The surface this nanobody covers on bacterial translation initiation factor IF-1 runs from the target's N-terminal tail along its first strand and onto neighboring strands and loops. It offers a mixture of nonpolar side chains, charged groups and exposed backbone.

Target sequence: MAKEAKIRVEGKVLKVNHDVYEVELPNKAIIMAHVSGQMRMNVIRILPGDTVVVEMSPYDLKRGRITYRK

Starting nanobody: QLQLVESGGGLVQAGGSLRLSCTASGFTGAMGWFRQGPGKEREFVASIIWKLGSTYYADSVKGRFTISRDNAKNTLYLQMNSLKSEDTAVYYCAADRIADADLIRKPSGYSYWGKGTRVTVSS

Residues are numbered sequentially along each chain, without an antibody numbering scheme. At the start, the binder's CDR3 loop lies along target residues Lys6 to Val9, while CDR2 meets target Ile7, Leu25, Asn27, Pro58 and Leu61. All structures and outcomes here are computed, and none has been tested in the laboratory.

## Candidate 1: Leu52Val

The starting design is our first running best. What happens when Leu52Val shortens a nonpolar side chain in CDR2?

Prediction: Computed affinity falls sharply, so leucine stays. Leu52 rests against target Ile7 and Leu25, and its backbone hydrogen-bonds to target Asn27. The valine variant cannot be placed reliably on the target, so we can only infer that the shorter side chain fails to reach this nonpolar patch.

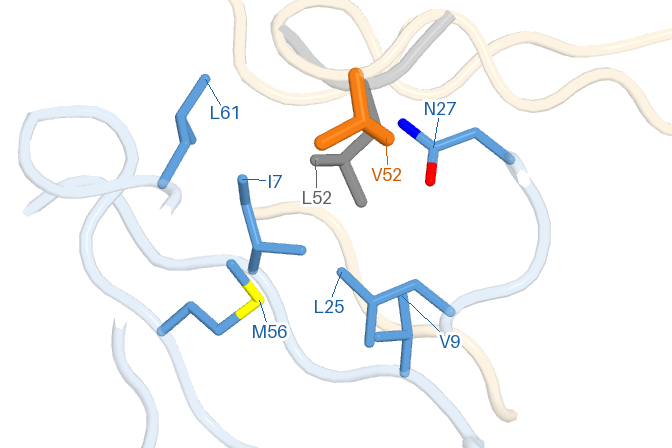
Leu52Val is laid onto the earlier design's pose, with the old side chain gray, the new one orange, and target residues including Ile7, Leu25 and Asn27 blue. The close-ups each come from a single predicted structure, whose polar contacts are dashed; the text counts only contacts that most of the models share.

## Candidate 2: Ala101Ile

How does CDR3 respond to the added bulk of Ala101Ile?

Prediction: The mutation is predicted to be advantageous and enters the running best. Position 101 keeps its backbone hydrogen bond with target Arg8 and its contact with Val9, and now also packs against Arg8 and Glu10. Nearby, binder Asp102 trades a salt bridge with target Lys70 for one with Arg8 and no longer sits near the like-charged Glu10. Both packing and charge pairing may contribute.

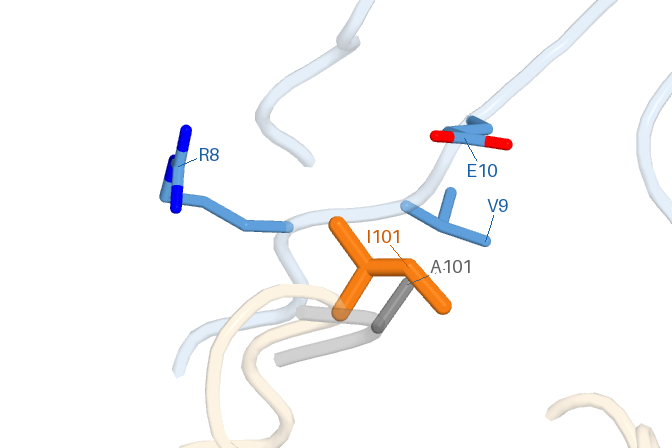
Ala101Ile is shown beside target Arg8, Val9 and Glu10.

## Candidate 3: Asp100Glu

Asp100Glu keeps a negative charge in CDR3 but adds a methylene group. Does the length matter?

Prediction: This candidate is expected to be a much weaker binder and is set aside. Asp100 lies against target Arg8 and forms a salt bridge with it, whereas glutamate yields no dependable model of the complex. The pairing may require aspartate's shorter reach.

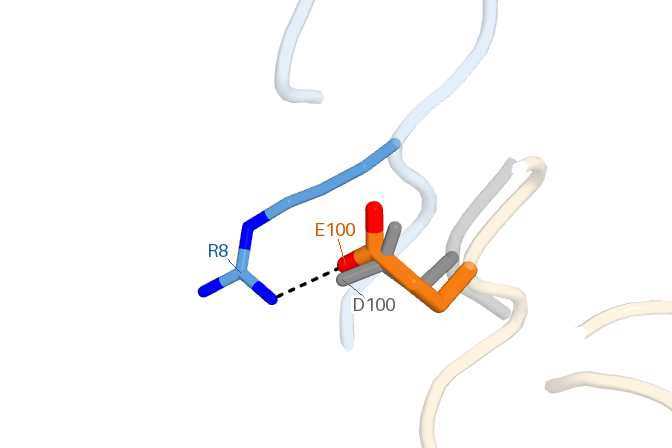
Asp100Glu is shown with target Arg8.

## Candidate 4: Ile98Asn

What follows when Ile98Asn puts a polar amide in place of a hydrocarbon in CDR3?

Prediction: Modelled binding is improved, and Asn98 is carried forward. Isoleucine leans on target Lys3 and Lys6, while asparagine instead hydrogen-bonds to the backbone of Lys6. A polar partner plausibly suits this charged stretch and its available backbone better than a greasy one.

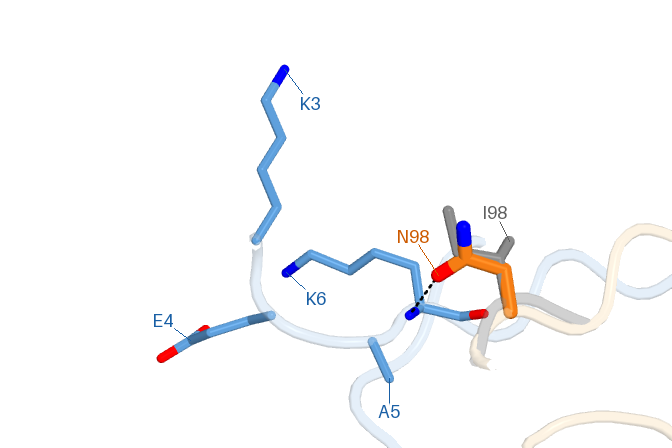
Ile98Asn is shown alongside target Lys3, Glu4, Ala5 and Lys6.

## Candidate 5: Arg97Lys

Does it matter which positive side chain CDR3 carries, as in Arg97Lys?

Prediction: Computed binding is essentially unchanged, and the running best keeps arginine. Both side chains only graze target Ala5, so there appears to be little interaction to lose or gain in the exchange.

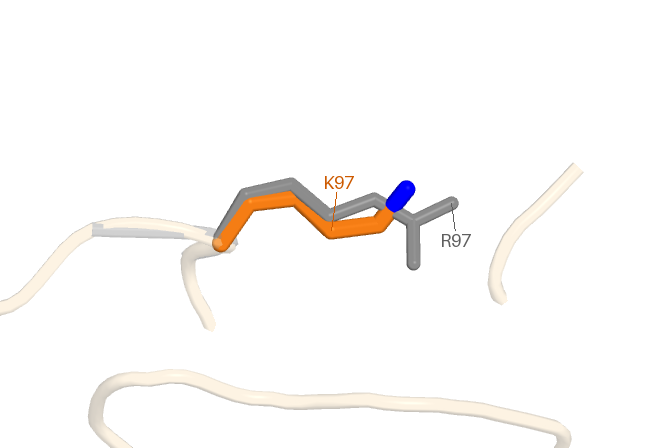
Arg97Lys is shown with no target residue near enough to be drawn.

## Candidate 6: Arg97Tyr

And what of an aromatic ring at the same position, Arg97Tyr?

Prediction: The calculation favors it, and Tyr97 joins the running best. Where arginine merely brushes target Ala5, tyrosine packs against Met1 and Ala2, and binder Phe27 also gains contact with Ala2. The ring probably gives the target's N-terminal tail a surface to settle on.

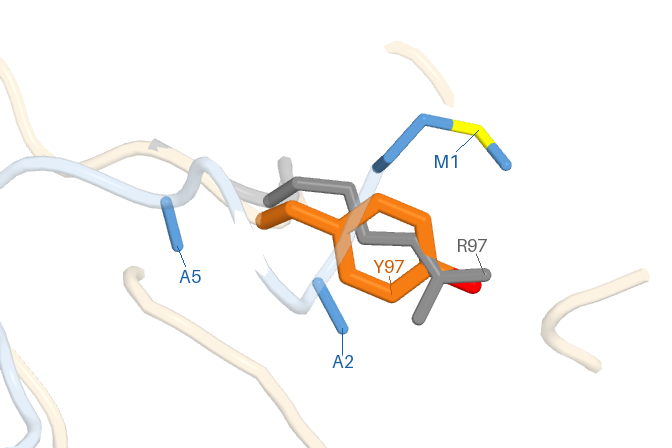
Arg97Tyr is shown with target Met1, Ala2 and Ala5.

## Candidate 7: Asn98Arg

How does a long, positive side chain fare in Asn98Arg?

Prediction: Modelled affinity falls, and Asn98 remains. The hydrogen bond to the backbone of target Lys6 disappears, and arginine makes only glancing contact with target Glu4 and Lys6. An opposite charge nearby does not guarantee a salt bridge.

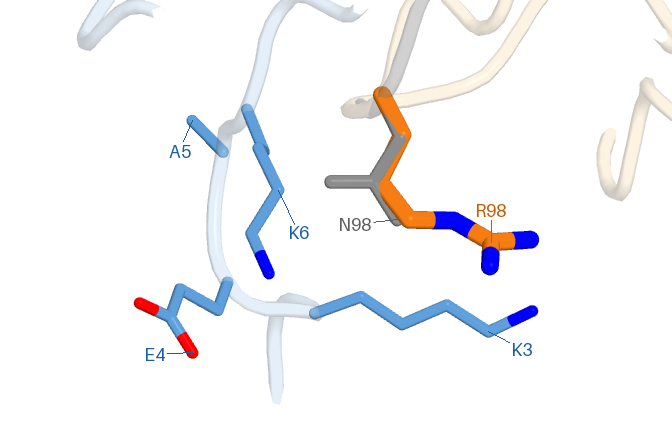
Asn98Arg is shown near target Lys3, Glu4, Ala5 and Lys6.

## Candidate 8: Ala99Lys

What does Ala99Lys do by extending a methyl group in CDR3 into a charged chain?

Prediction: It is predicted to be severely damaging, so alanine stays. Ala99 makes backbone-to-backbone hydrogen bonds with target Lys6 and Arg8 and nestles against Ile7. No trustworthy pose emerges with lysine. It may be too large for such close backbone pairing, and its charge may be unwelcome along an already positive strand.

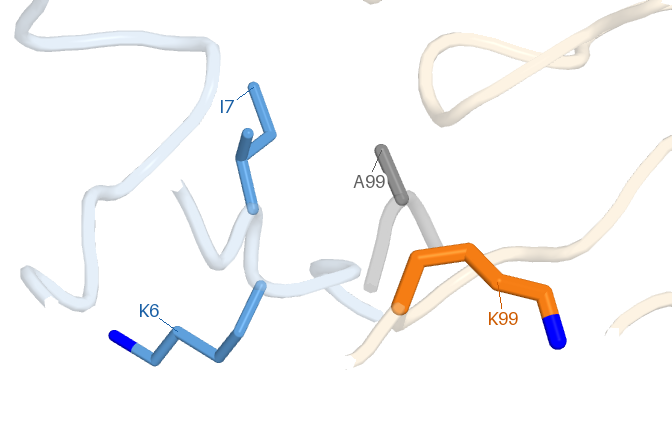
Ala99Lys is shown beside target Lys6 and Ile7.

## Candidate 9: Ser54Ile

Back in CDR2, what comes of exchanging a small polar residue for a branched nonpolar one, Ser54Ile?

Prediction: Computed affinity rises, making this the running best. Ser54 hydrogen-bonds to the backbone of target Asn27 in the starting design, but by this stage it scarcely meets Pro26 and Asn27. Isoleucine packs against both.

Elsewhere, binder Ile49 gains contact with target Ile7, binder Leu52 reaches target Leu61, and binder Ile101 exchanges target Val9 for Val53. The benefit may therefore include a slightly different seating of the interface.

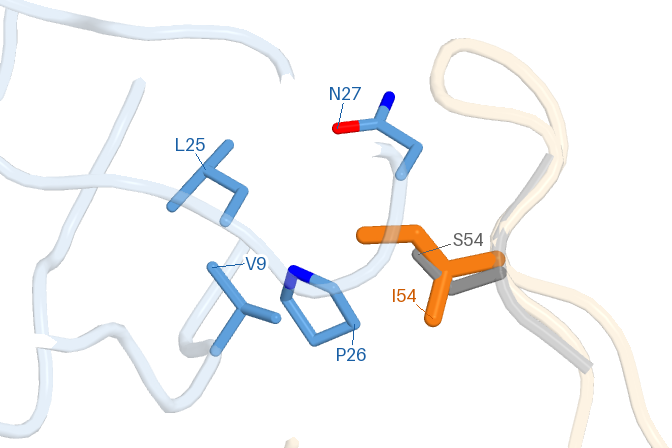
Ser54Ile is shown with target Val9, Leu25, Pro26 and Asn27.

## Candidate 10: Asn98Ile

With Tyr97 and Ile54 now present, what is the effect of restoring the starting residue through Asn98Ile?

Prediction: Modelled binding is reduced, and asparagine is retained. Isoleucine touches target Lys6 but cannot hydrogen-bond to its backbone through the side chain. Binder Tyr97 also loses target Met1 and Ala2, and binder Phe27 loses Ala2, suggesting that the Asn98 hydrogen bond helps position the target's tail.

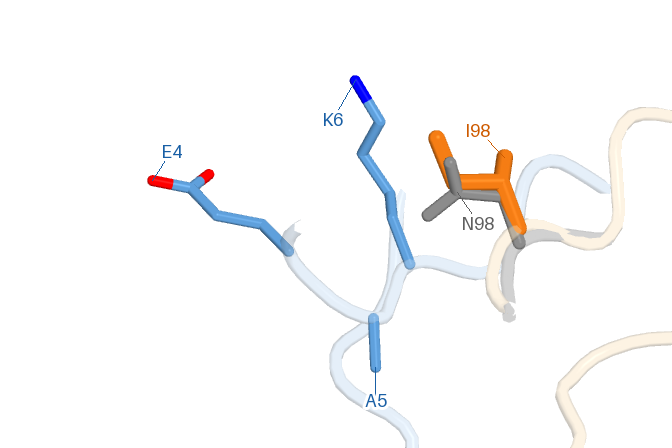
Asn98Ile is shown next to target Glu4, Ala5 and Lys6.

## Candidate 11: Ile54His

How does a polar ring compare with a branched hydrocarbon in Ile54His?

Prediction: It is strongly disfavored by the calculation, and Ile54 stays. Histidine still lies against target Pro26 and Asn27, so the local contacts do not explain the drop. Farther away, binder Ile49 loses target Ile7 and Val9, and binder Ile101 moves from target Val53 back to Val9. The ring may disturb how its neighbors fit.

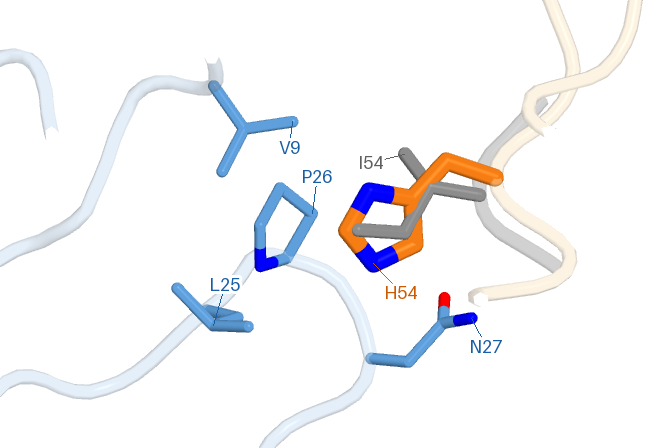
Ile54His is shown near target Val9, Leu25, Pro26 and Asn27.

## Candidate 12: Lys51Arg

What changes when Lys51Arg gives CDR2 a broader positive group?

Prediction: The mutation is predicted to be tolerated, with no clear gain, and the running best keeps lysine. Both residues rest on target Pro58 and Leu61, and arginine adds a hydrogen bond to the backbone of Pro58. That bond may do little more than replace one made with water.

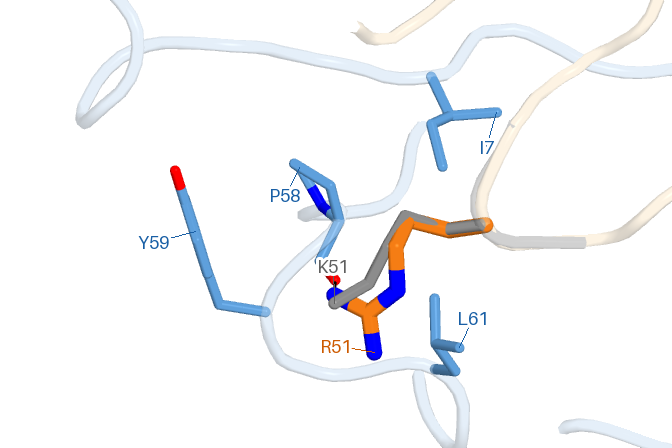
Lys51Arg is shown with target Ile7, Pro58, Tyr59 and Leu61.

## Candidate 13: Ile54Tyr

What should we expect from Ile54Tyr, which brings a large ring tipped with a hydroxyl?

Prediction: Modelled affinity falls steeply, leaving the running best as it is. Tyrosine keeps contact with target Pro26 and Asn27, adds Leu25 and hydrogen-bonds to Asn27, while binder Ile101 regains target Val9. However, binder Leu52 loses target Leu25, and binder Ile49 loses target Ile7 and Val9. Tyrosine seems to make its contacts at its neighbors' expense.

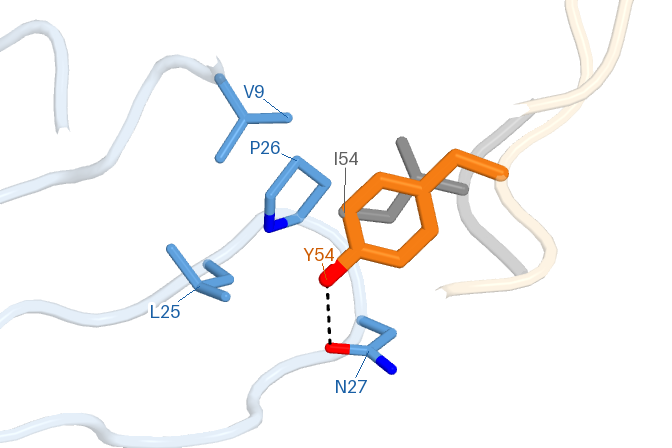
Ile54Tyr is shown beside target Val9, Leu25, Pro26 and Asn27.

## Candidate 14: Ile54Gln

Where does a flexible amide stand, as introduced by Ile54Gln?

Prediction: This candidate is expected to be a weaker binder and is not kept. Glutamine packs against target Pro26 but no longer against Asn27. Binder Leu52 loses target Leu61, although binder Ile101 regains target Val9. A mobile, polar chain probably covers this loop less well than isoleucine.

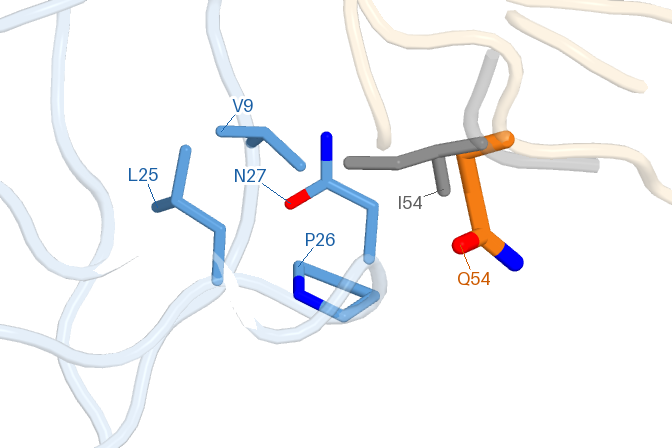
Ile54Gln is shown with target Val9, Leu25, Pro26 and Asn27.

## Candidate 15: Ile49Val

Ile49Val trims one carbon from another CDR2 residue. How much does it count?

Prediction: Computed binding is about the same, and Ile49 is retained. Isoleucine packs against target Ile7 and Val9, which valine only skims. This packing seems to contribute little by itself, so its loss is unlikely to be the whole explanation for the histidine and tyrosine results at position 54.

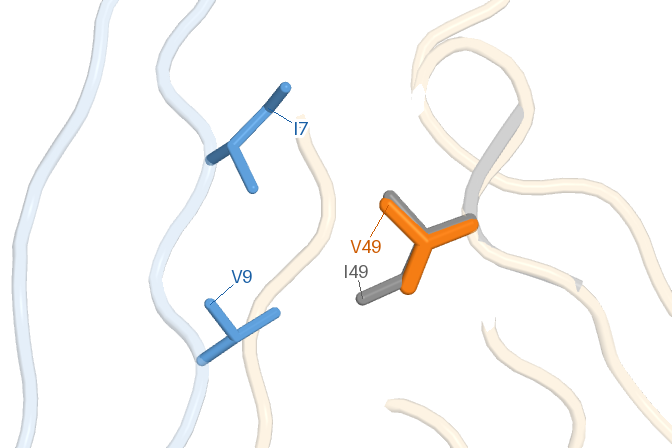
Ile49Val is shown next to target Ile7 and Val9.

## Candidate 16: Ile54Phe

How does a ring with no polar atoms behave in Ile54Phe?

Prediction: The mutation is predicted to be damaging, though less so than histidine or tyrosine, and isoleucine stays. Phenylalanine adds target Val9 and Leu25 to the contacts with Pro26 and Asn27, and binder Leu52 and Ile101 also pick up Val9. Yet Leu52 loses its backbone hydrogen bond to Asn27, and binder Ile49 leaves target Ile7 and Val9. Bulk again appears to unsettle CDR2.

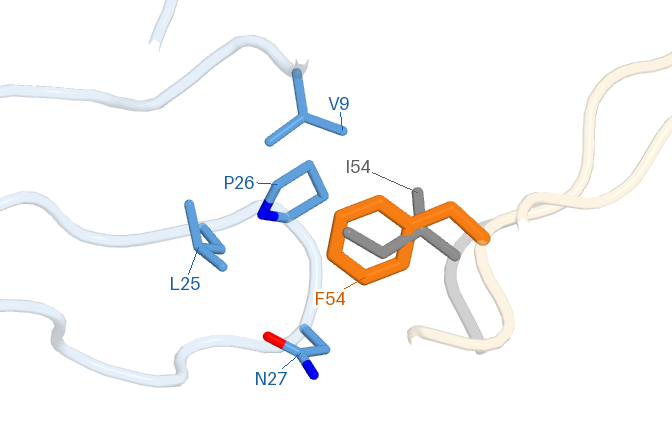
Ile54Phe is shown among target Val9, Leu25, Pro26 and Asn27.

## Candidate 17: Ile54Val

What if the side chain keeps its branch but gets shorter, as in Ile54Val?

Prediction: Modelled affinity holds roughly steady, and the running best keeps Ile54. Valine covers target Pro26 and Asn27 as isoleucine does. Taken with the other residues tried here, this suggests a preference for a compact nonpolar side chain that branches close to the backbone.

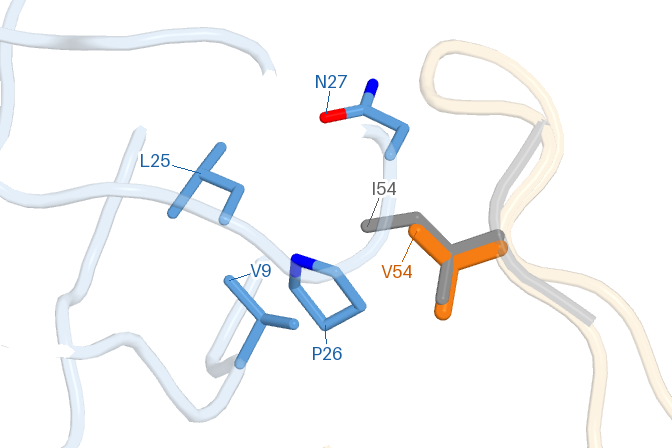
Ile54Val is shown near target Val9, Leu25, Pro26 and Asn27.

## Candidate 18: Leu52Ser

What results when Leu52Ser places a small hydroxyl-bearing residue in CDR2?

Prediction: Computed binding is greatly reduced, and leucine remains. Serine preserves the backbone hydrogen bond to target Asn27 but gives up the packing against Ile7, Leu25 and Leu61. The binder shifts on the target, and its Tyr97 loses target Met1. Together with the valine result, this points to Leu52 as a nonpolar anchor.

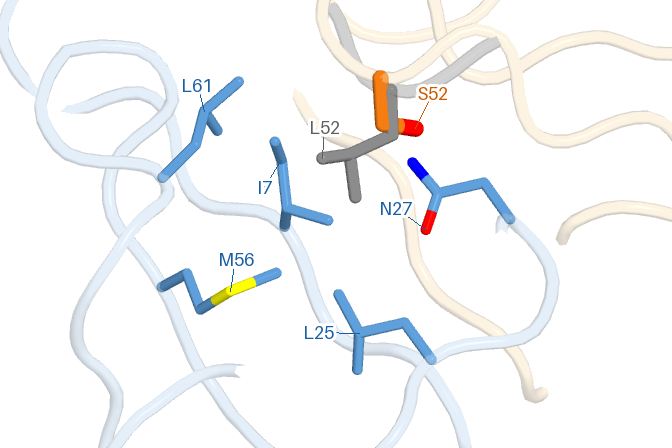
Leu52Ser is shown with target Ile7, Leu25, Asn27, Met56 and Leu61.

## What this target wants from a binder

The best design overall carries Ser54Ile, Arg97Tyr, Ile98Asn and Ala101Ile. It is expected to be a much stronger binder than the start, and its interface is modelled with confidence.

Its sequence: QLQLVESGGGLVQAGGSLRLSCTASGFTGAMGWFRQGPGKEREFVASIIWKLGITYYADSVKGRFTISRDNAKNTLYLQMNSLKSEDTAVYYCAADYNADIDLIRKPSGYSYWGKGTRVTVSS

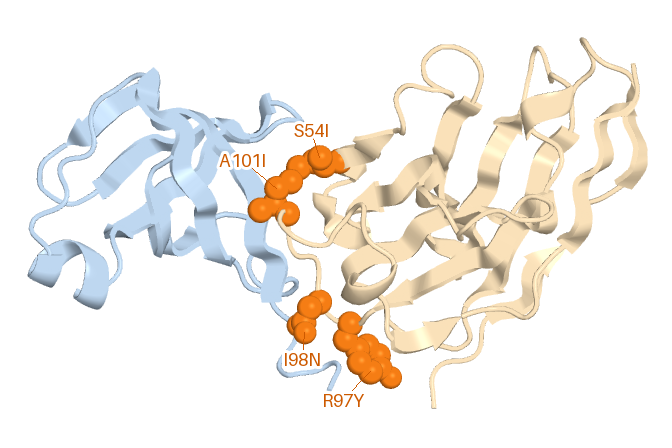
The whole final complex is shown with the target pale blue, the binder pale orange and the side chains that differ from the start as orange spheres.

The predictions favor a CDR3 that pairs backbone to backbone with target Lys6 and Arg8. Along that strand they prefer a small alanine at binder position 99, a short acidic aspartate at 100 to meet Arg8, and a larger nonpolar isoleucine at 101. Toward the target's tail, they favor asparagine at 98 for its hydrogen bond to the backbone and tyrosine at 97 to support target Met1 and Ala2.

In CDR2, the predictions favor leucine at 52, reaching the patch formed by target Ile7, Leu25 and Leu61, and isoleucine or valine at 54 against target Pro26 and Asn27. Binder positions 49 and 51 accept the conservative exchanges tried.

The calculations argue against shrinking Leu52, lengthening Asp100, placing lysine at 99, replacing Asn98 with arginine or isoleucine, and putting rings or polar side chains at 54. They tend to reward added contact when the neighboring anchors and backbone hydrogen bonds stay in place.